The starting design was a 124-residue nanobody set against a cupin domain protein from Hyphomicrobiales, annotated as an (S)-ureidoglycine aminohydrolase. All structures and effects on binding here were predicted by computer, and none was measured in a laboratory.

Target: MQTNLLTFSLEGVAPRLDAPGERRLAGDPQFRIWNLERAADGRVASGVWETTPGKWRSIYAGKWEFCTIVSGSLTITEDDQEPVVYRVGDSFVIRDGFQGTWEAEEITRKHYVVHLAAPA

Starting nanobody: QVKLEESGGGSVQTGGSLRLTCAASGRTSSIKVVGWFRQAPGKEREFVSGINLGFDLTGYADSVKGRFTISRDNAKNTVDLQMNSLKPEDTAIYYCAASLLDISPGAEEAYAYWGQGTQVTVSS

This is the structural model for those sequences.
Amino acid sequence: MQTNLLTFSLEGVAPRLDAPGERRLAGDPQFRIWNLERAADGRVASGVWETTPGKWRSIYAGKWEFCTIVSGSLTITEDDQEPVVYRVGDSFVIRDGFQGTWEAEEITRKHYVVHLAAPA
Amino acid sequence: QVKLEESGGGSVQTGGSLRLTCAASGRTSSIKVVGWFRQAPGKEREFVSGINLGFDLTGYADSVKGRFTISRDNAKNTVDLQMNSLKPEDTAIYYCAASLLDISPGAEEAYAYWGQGTQVTVSS
């Protein structure tokens, strides 16, 4: 029976595997993404993201993301700004136009909501 | 590294159809977004259509909605653009582009890999 309340659970859900590829700066970070919810014809997605340790560049173009750290920690440094360290329970938003780096020194997991802008 | 090659361009009359194919080779599993762009003589390059593979999000420029359809074939590592009801103003060089970033299909600045382009000419 389909309901209008979705509880996040990873049980029985296969993750999408990903990695920074050419954006990698250090380590060998490997990503696991569980997209648990899709809305707005695919422009909104929500779920769980996890990385192994590493550092990489990230660029947001037509993308907005809300994040909460649920385990581990992330250091995010926007170009020309001071680094910010996020720990369990911290929340943040990455806005369209962000360019910078992400770094995890331990296995890190976050919950996310992503919005992709419709093409003009 | 990723290489892109377009095919399927050519000349058609107004109202005709063409199907463009973008074939990807190299590290194709790293591709997150594929887009089609076009440039008419004397004009800025513009977004036509794109697909974000991670979110199954397709997008179209207003000028082509209802006439063009983007689709993918994972077995062949191709992305096709079916162009119906072609008009003279669709005449342009069409470029396939790819991004390794999980971004909106219309974000031209984030496409790192570009094909050489294929000419589409629509006569009156």

Residues are numbered sequentially along each chain, with no antibody numbering scheme. CDR1 made salt bridges from R27 and K32 to target E22 and D18. In CDR2, F55 lay on target A45, V114 and L116, with L57 alongside. CDR3 stretched from target E22 and R23 to the loop at A61, while framework F47 rested on target P119.

Each mutant was made from the best design so far, the reference, and compared with it. Swaps were carried forward only when a mutant became the reference.

## Mutant 1: I103Q

I103, in CDR3, packed against target A61. As far as predicted binding went, glutamine was detrimental. The mutant had no reliable pose, perhaps because a polar amide is a poor partner for alanine's methyl group.

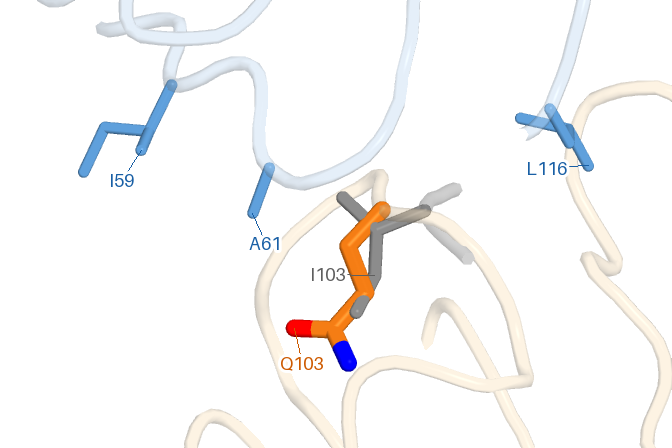
I103Q near target I59, A61 and L116, with the old side chain gray, the new one orange and target residues blue. The close-ups each come from a single predicted structure, whose polar contacts are dashed; the text follows the consensus of the predictions, so the two can differ.

## Mutant 2: A110G

A110, also in CDR3, only grazed target A61. The glycine mutant was modelled as associating far less readily than the reference, and its placement was uncertain. So slight a contact hardly explained this, though glycine may have loosened this version of the loop.

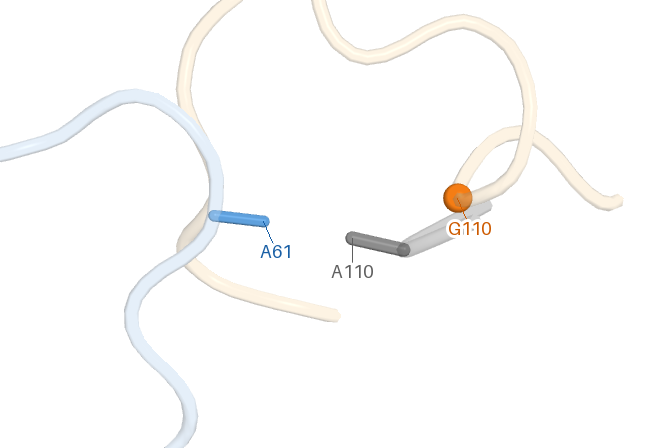
A110G beside target A61.

## Mutant 3: R27K, L57T, G59L, I103F

R27 paired with target E22, L57 lay on target G42, R43 and L116, G59 brushed target P119, and I103 met target A61. The predicted effect of the four swaps was much weaker binding. No dependable pose emerged, and no single swap could be blamed.

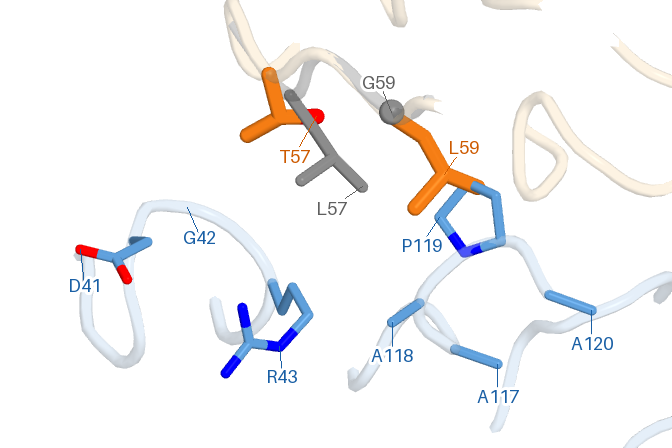
L57T and G59L, laid onto the earlier design's pose, near target D41 to R43 and A117 to A120.

## Mutant 4: G54Y, S104D

G54, in CDR2, skimmed target N35 and R38. S104, in CDR3, hydrogen-bonded to the backbone of target A61 and A117 and packed on G62. The modelled mutant seemed a far weaker binder, with no settled pose. Aspartate may have fitted poorly against the target backbone, but the bulky tyrosine could equally have been responsible.

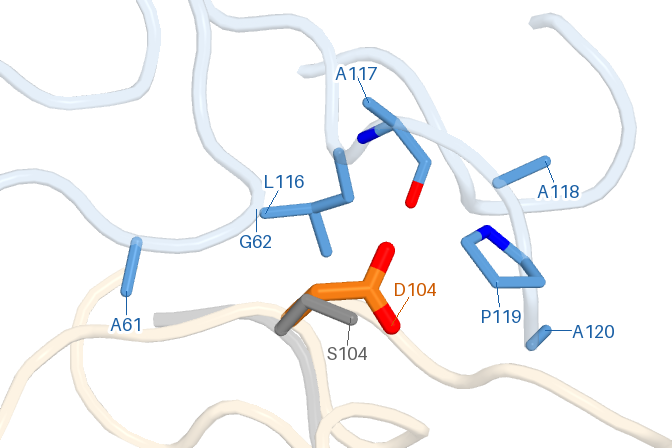
S104D among target A61, G62 and L116 to A120.

## Mutant 5: L100Y, E109R

In CDR3, L100 packed on target E22, and E109 was just within reach of target A61. Per the model, the pair probably enhanced recognition, and this mutant became the reference. Y100 covered both target E22 and R23, and binder K32 gained a hydrogen bond to the backbone of target A19. R109 made no lasting contact, but the credit could not be divided between the swaps.

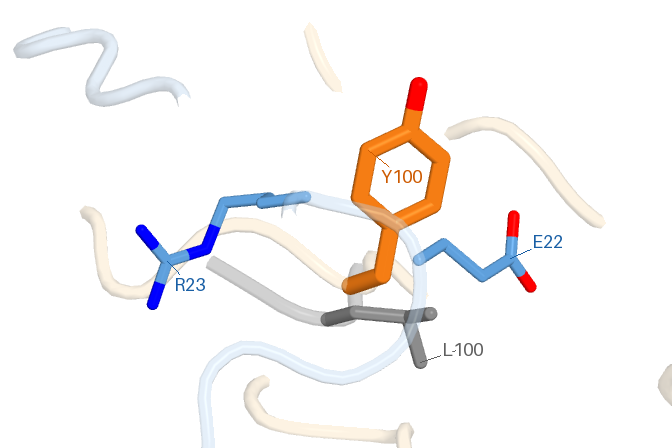
L100Y beside target E22 and R23.

## Mutant 6: Y100N

Y100 lay across target E22 and R23. For predicted binding, asparagine was detrimental. N100 had a backbone hydrogen bond to target R23 but lost the packing, suggesting that this position needed a larger, less polar side chain.

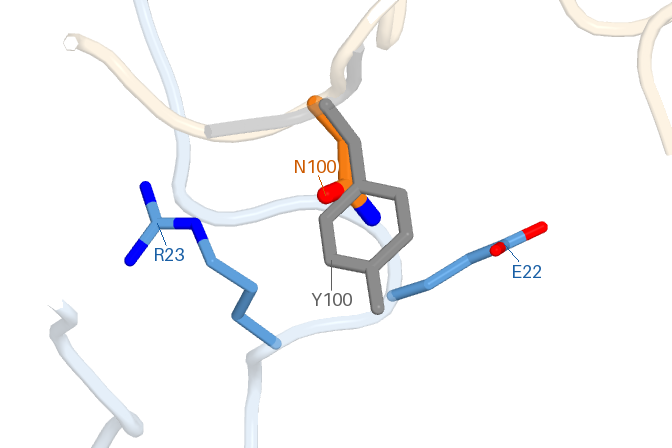
Y100N beside target E22 and R23.

## Mutant 7: I103F

I103 still rested on target A61. The phenylalanine mutant was predicted to associate far less readily and could not be placed with confidence. Hydrophobicity alone was apparently not enough, and the ring may have been too large.

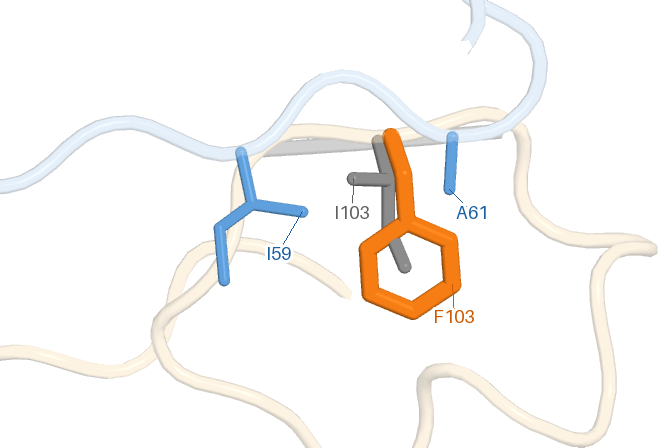
I103F near target I59 and A61.

## Mutant 8: I103L

This swap put an isomer of isoleucine at the same contact with target A61. The expected effect was much weaker binding, and the pose was again uncertain. Since size and hydrophobicity hardly changed, shape probably mattered: isoleucine branches next to the backbone, unlike glutamine, phenylalanine and leucine.

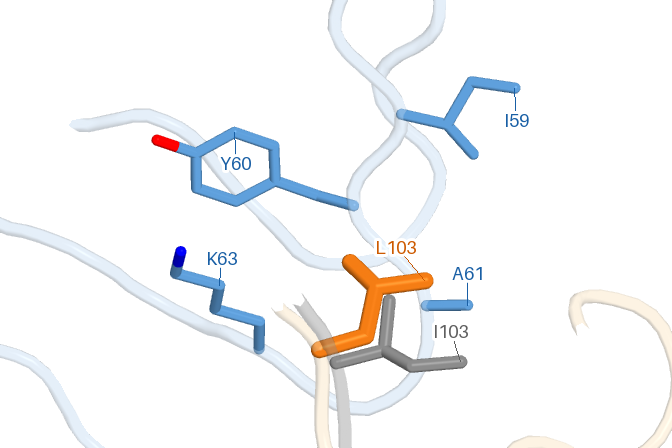
I103L near target I59, Y60, A61 and K63.

## Mutant 9: K32S, L57G

K32 bridged to target D18 and bonded to the backbone of A19, while L57 covered target G42, R43 and L116. In the prediction this seemed a far weaker binder, without a trustworthy pose. A charge pair and a hydrophobic side chain had gone together, and either loss might have sufficed.

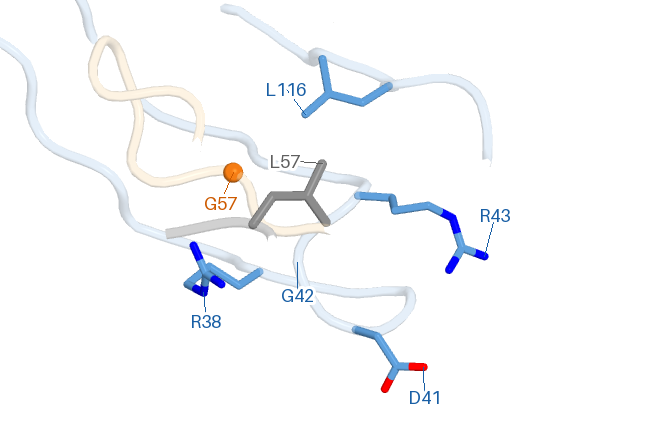
L57G near target R38, D41, G42, R43 and L116.

## Mutant 10: L101D

L101, in CDR3, packed on target R23 and I59. Per the model, aspartate probably enhanced recognition greatly, and the mutant became the reference. D101 formed a salt bridge with target R23 and a hydrogen bond to the backbone of I59, against which it still packed. The carboxylate presumably satisfied polar groups that leucine could only cover. Elsewhere, binder S30 gained a hydrogen bond to the backbone of target E22, and binder D102 let go of target K63.

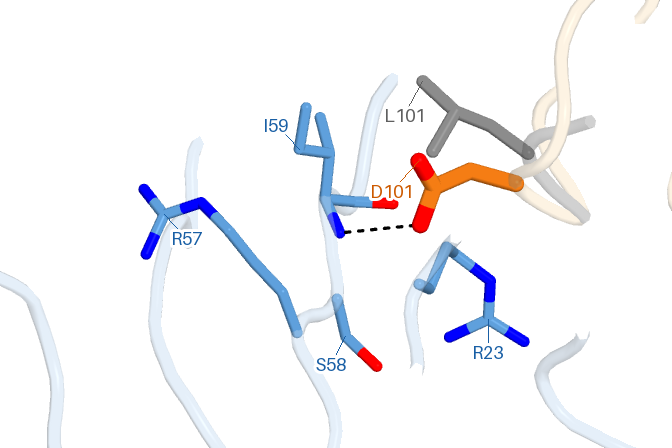
L101D with target R23, R57, S58 and I59.

## Mutant 11: G54Y, L57Y, G59Q, A107T

In CDR2, G54 grazed target R16 and N35, L57 lay on target R43 and L116, and G59 brushed target P119. A107, in CDR3, packed on target A61. Together the swaps were strongly detrimental to predicted binding.

Yet Y54 reached target I33, Y57 spread onto target D41 and G42, Q59 bonded to the backbone of target A117, and T107 kept its packing. Binder S30 and K32 lost their hydrogen bonds to the target backbone, so the added bulk may have disturbed the fit at CDR1.

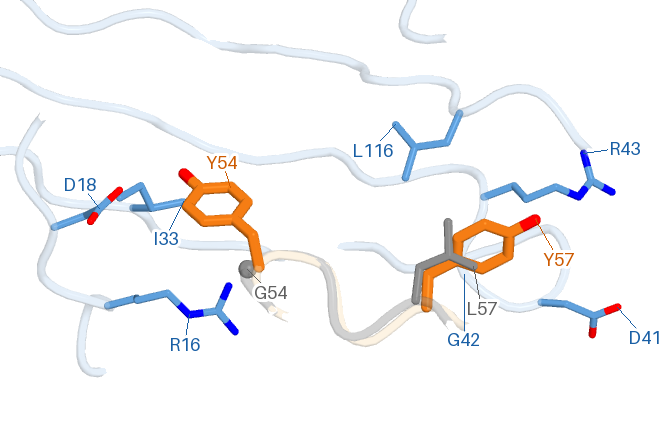
L57Y and G54Y near target R16, D18, I33, D41 to R43 and L116.

## Mutant 12: N52L, I103L

N52, in CDR2, by now made only glancing contact with target L116, and I103 sat on target A61. The mutant was modelled as associating less readily, and its pose shifted. L52 packed on target K63, L103 nearly lost target A61, and binder F55 left target A45 for I33 and Y112. This fitted a preference for isoleucine at 103, though N52L may have contributed.

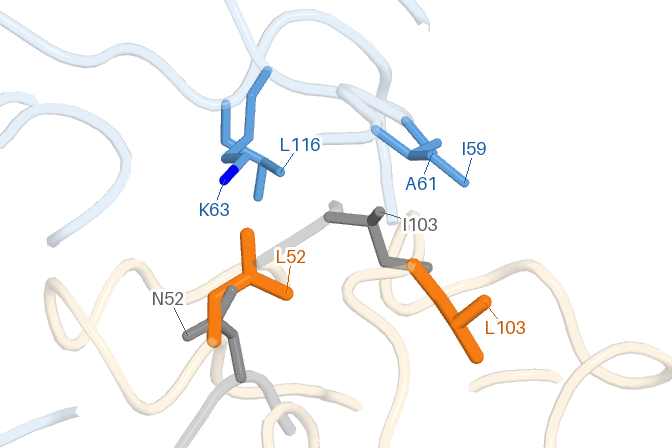
I103L and N52L near target I59, A61, K63 and L116.

## Mutant 13: L57P

L57 packed on target R43 and L116. The computed effect of proline was much weaker binding. P57 reached only target G42, while binder F55 lost target V114 and L116, and binder D56 lost its backbone hydrogen bond to target R38. Proline probably reshaped CDR2 as well as removing leucine's packing.

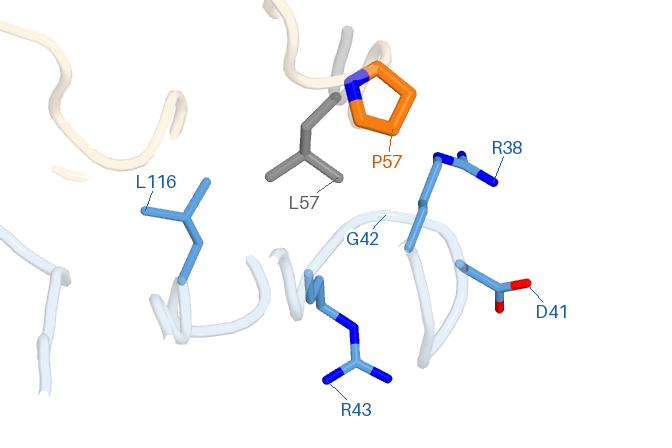
L57P near target R38, D41, G42, R43 and L116.

## Mutant 14: F55Y, L57Y, S104P, G106T

F55 lay on target A45, V114 and L116, and L57 on target R43 and L116. S104 bonded to the backbone of target A61 and A117, and G106 skimmed target P119. The modelled mutant seemed a far weaker binder and had no clear pose. Proline lacks serine's hydroxyl and backbone NH, and Y55 brought a hydroxyl to a nonpolar patch, but neither swap was tested alone.

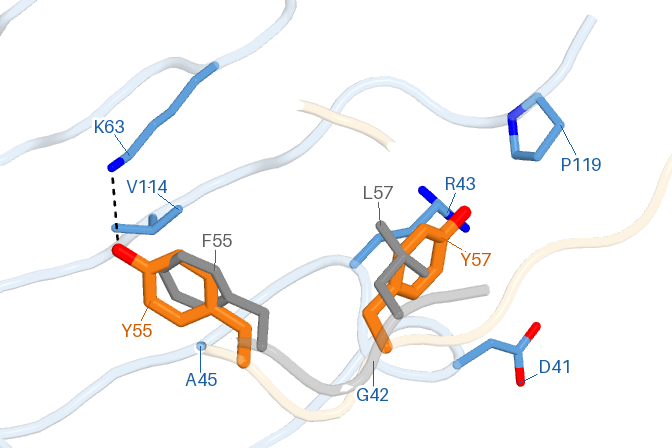
F55Y and L57Y near target D41 to R43, A45, K63, V114 and P119.

## Mutant 15: G106V

G106, in CDR3, lay at the edge of target P119. Per the model, valine probably left recognition about as it was, and the reference stood. V106 packed on target A117, A118 and P119, but binder P105 lost target P119 and binder L57 lost target R43. Gains and losses may have cancelled.

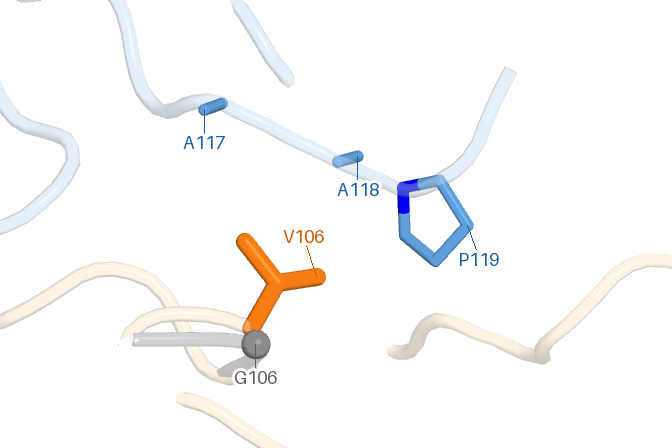
G106V beside target A117, A118 and P119.

## Mutant 16: S29F, L53F, Y100L, A110G

S29 in CDR1 and L53 in CDR2 had no persistent target contact. Y100 packed on target E22 and R23, and A110 grazed target I59 and A61. For predicted binding the combination was beneficial, and it became the reference.

Neither phenylalanine settled on the target, L100 kept tyrosine's contacts, and G110 only brushed target A61. Binder Q1 and Y113 gained hydrogen bonds to target E22 as R27 and S30 lost their links to it. The contacts did not single out a cause. A110G, very costly alone in the starting design, was at least tolerated in this company.

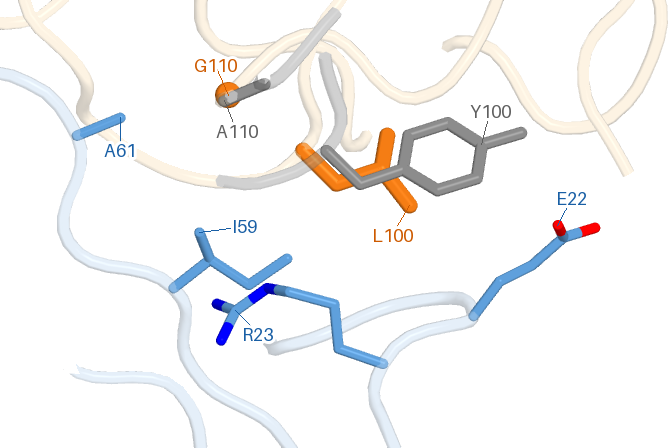
Y100L and A110G near target E22, R23, I59 and A61.

## The final design

Mutant 16 was the best overall, with a confidently modelled interface and far better predicted binding than the start. It carried S29F, L53F, L101D, E109R and A110G, with leucine restored at 100. Here R109 packed on target A61 and formed a salt bridge with target D96.

Final nanobody: QVKLEESGGGSVQTGGSLRLTCAASGRTFSIKVVGWFRQAPGKEREFVSGINFGFDLTGYADSVKGRFTISRDNAKNTVDLQMNSLKPEDTAIYYCAASLDDISPGAERGYAYWGQGTQVTVSS

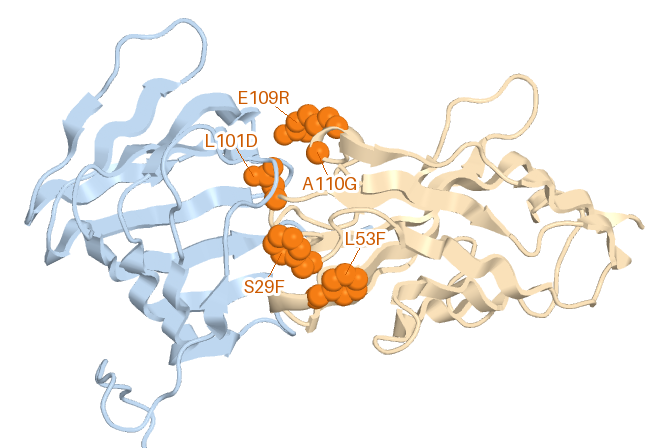
The final complex, with the target pale blue, the binder pale orange and side chains that differ from the start as orange spheres.

## What the target wanted

The predictions most clearly favored aspartate at binder position 101, pairing with target R23 and the backbone of I59. Beside it, they favored a sizeable hydrophobic side chain at 100, leucine or tyrosine, across target E22 and R23. At 103, against target A61, they preferred isoleucine to every replacement tried.

They also favored keeping F55 and L57 on the nonpolar patch around target L116, S104 against the backbone of target A61 and A117, and K32 opposite target D18. Of these, only position 57 was changed alone, so the others rested on their contacts and on combined swaps.

The predictions argued against asparagine at 100, proline at 57, and several bulky additions to CDR2 at once. Extra contact was not enough to improve a design, and a swap's effect could depend on the sequence around it.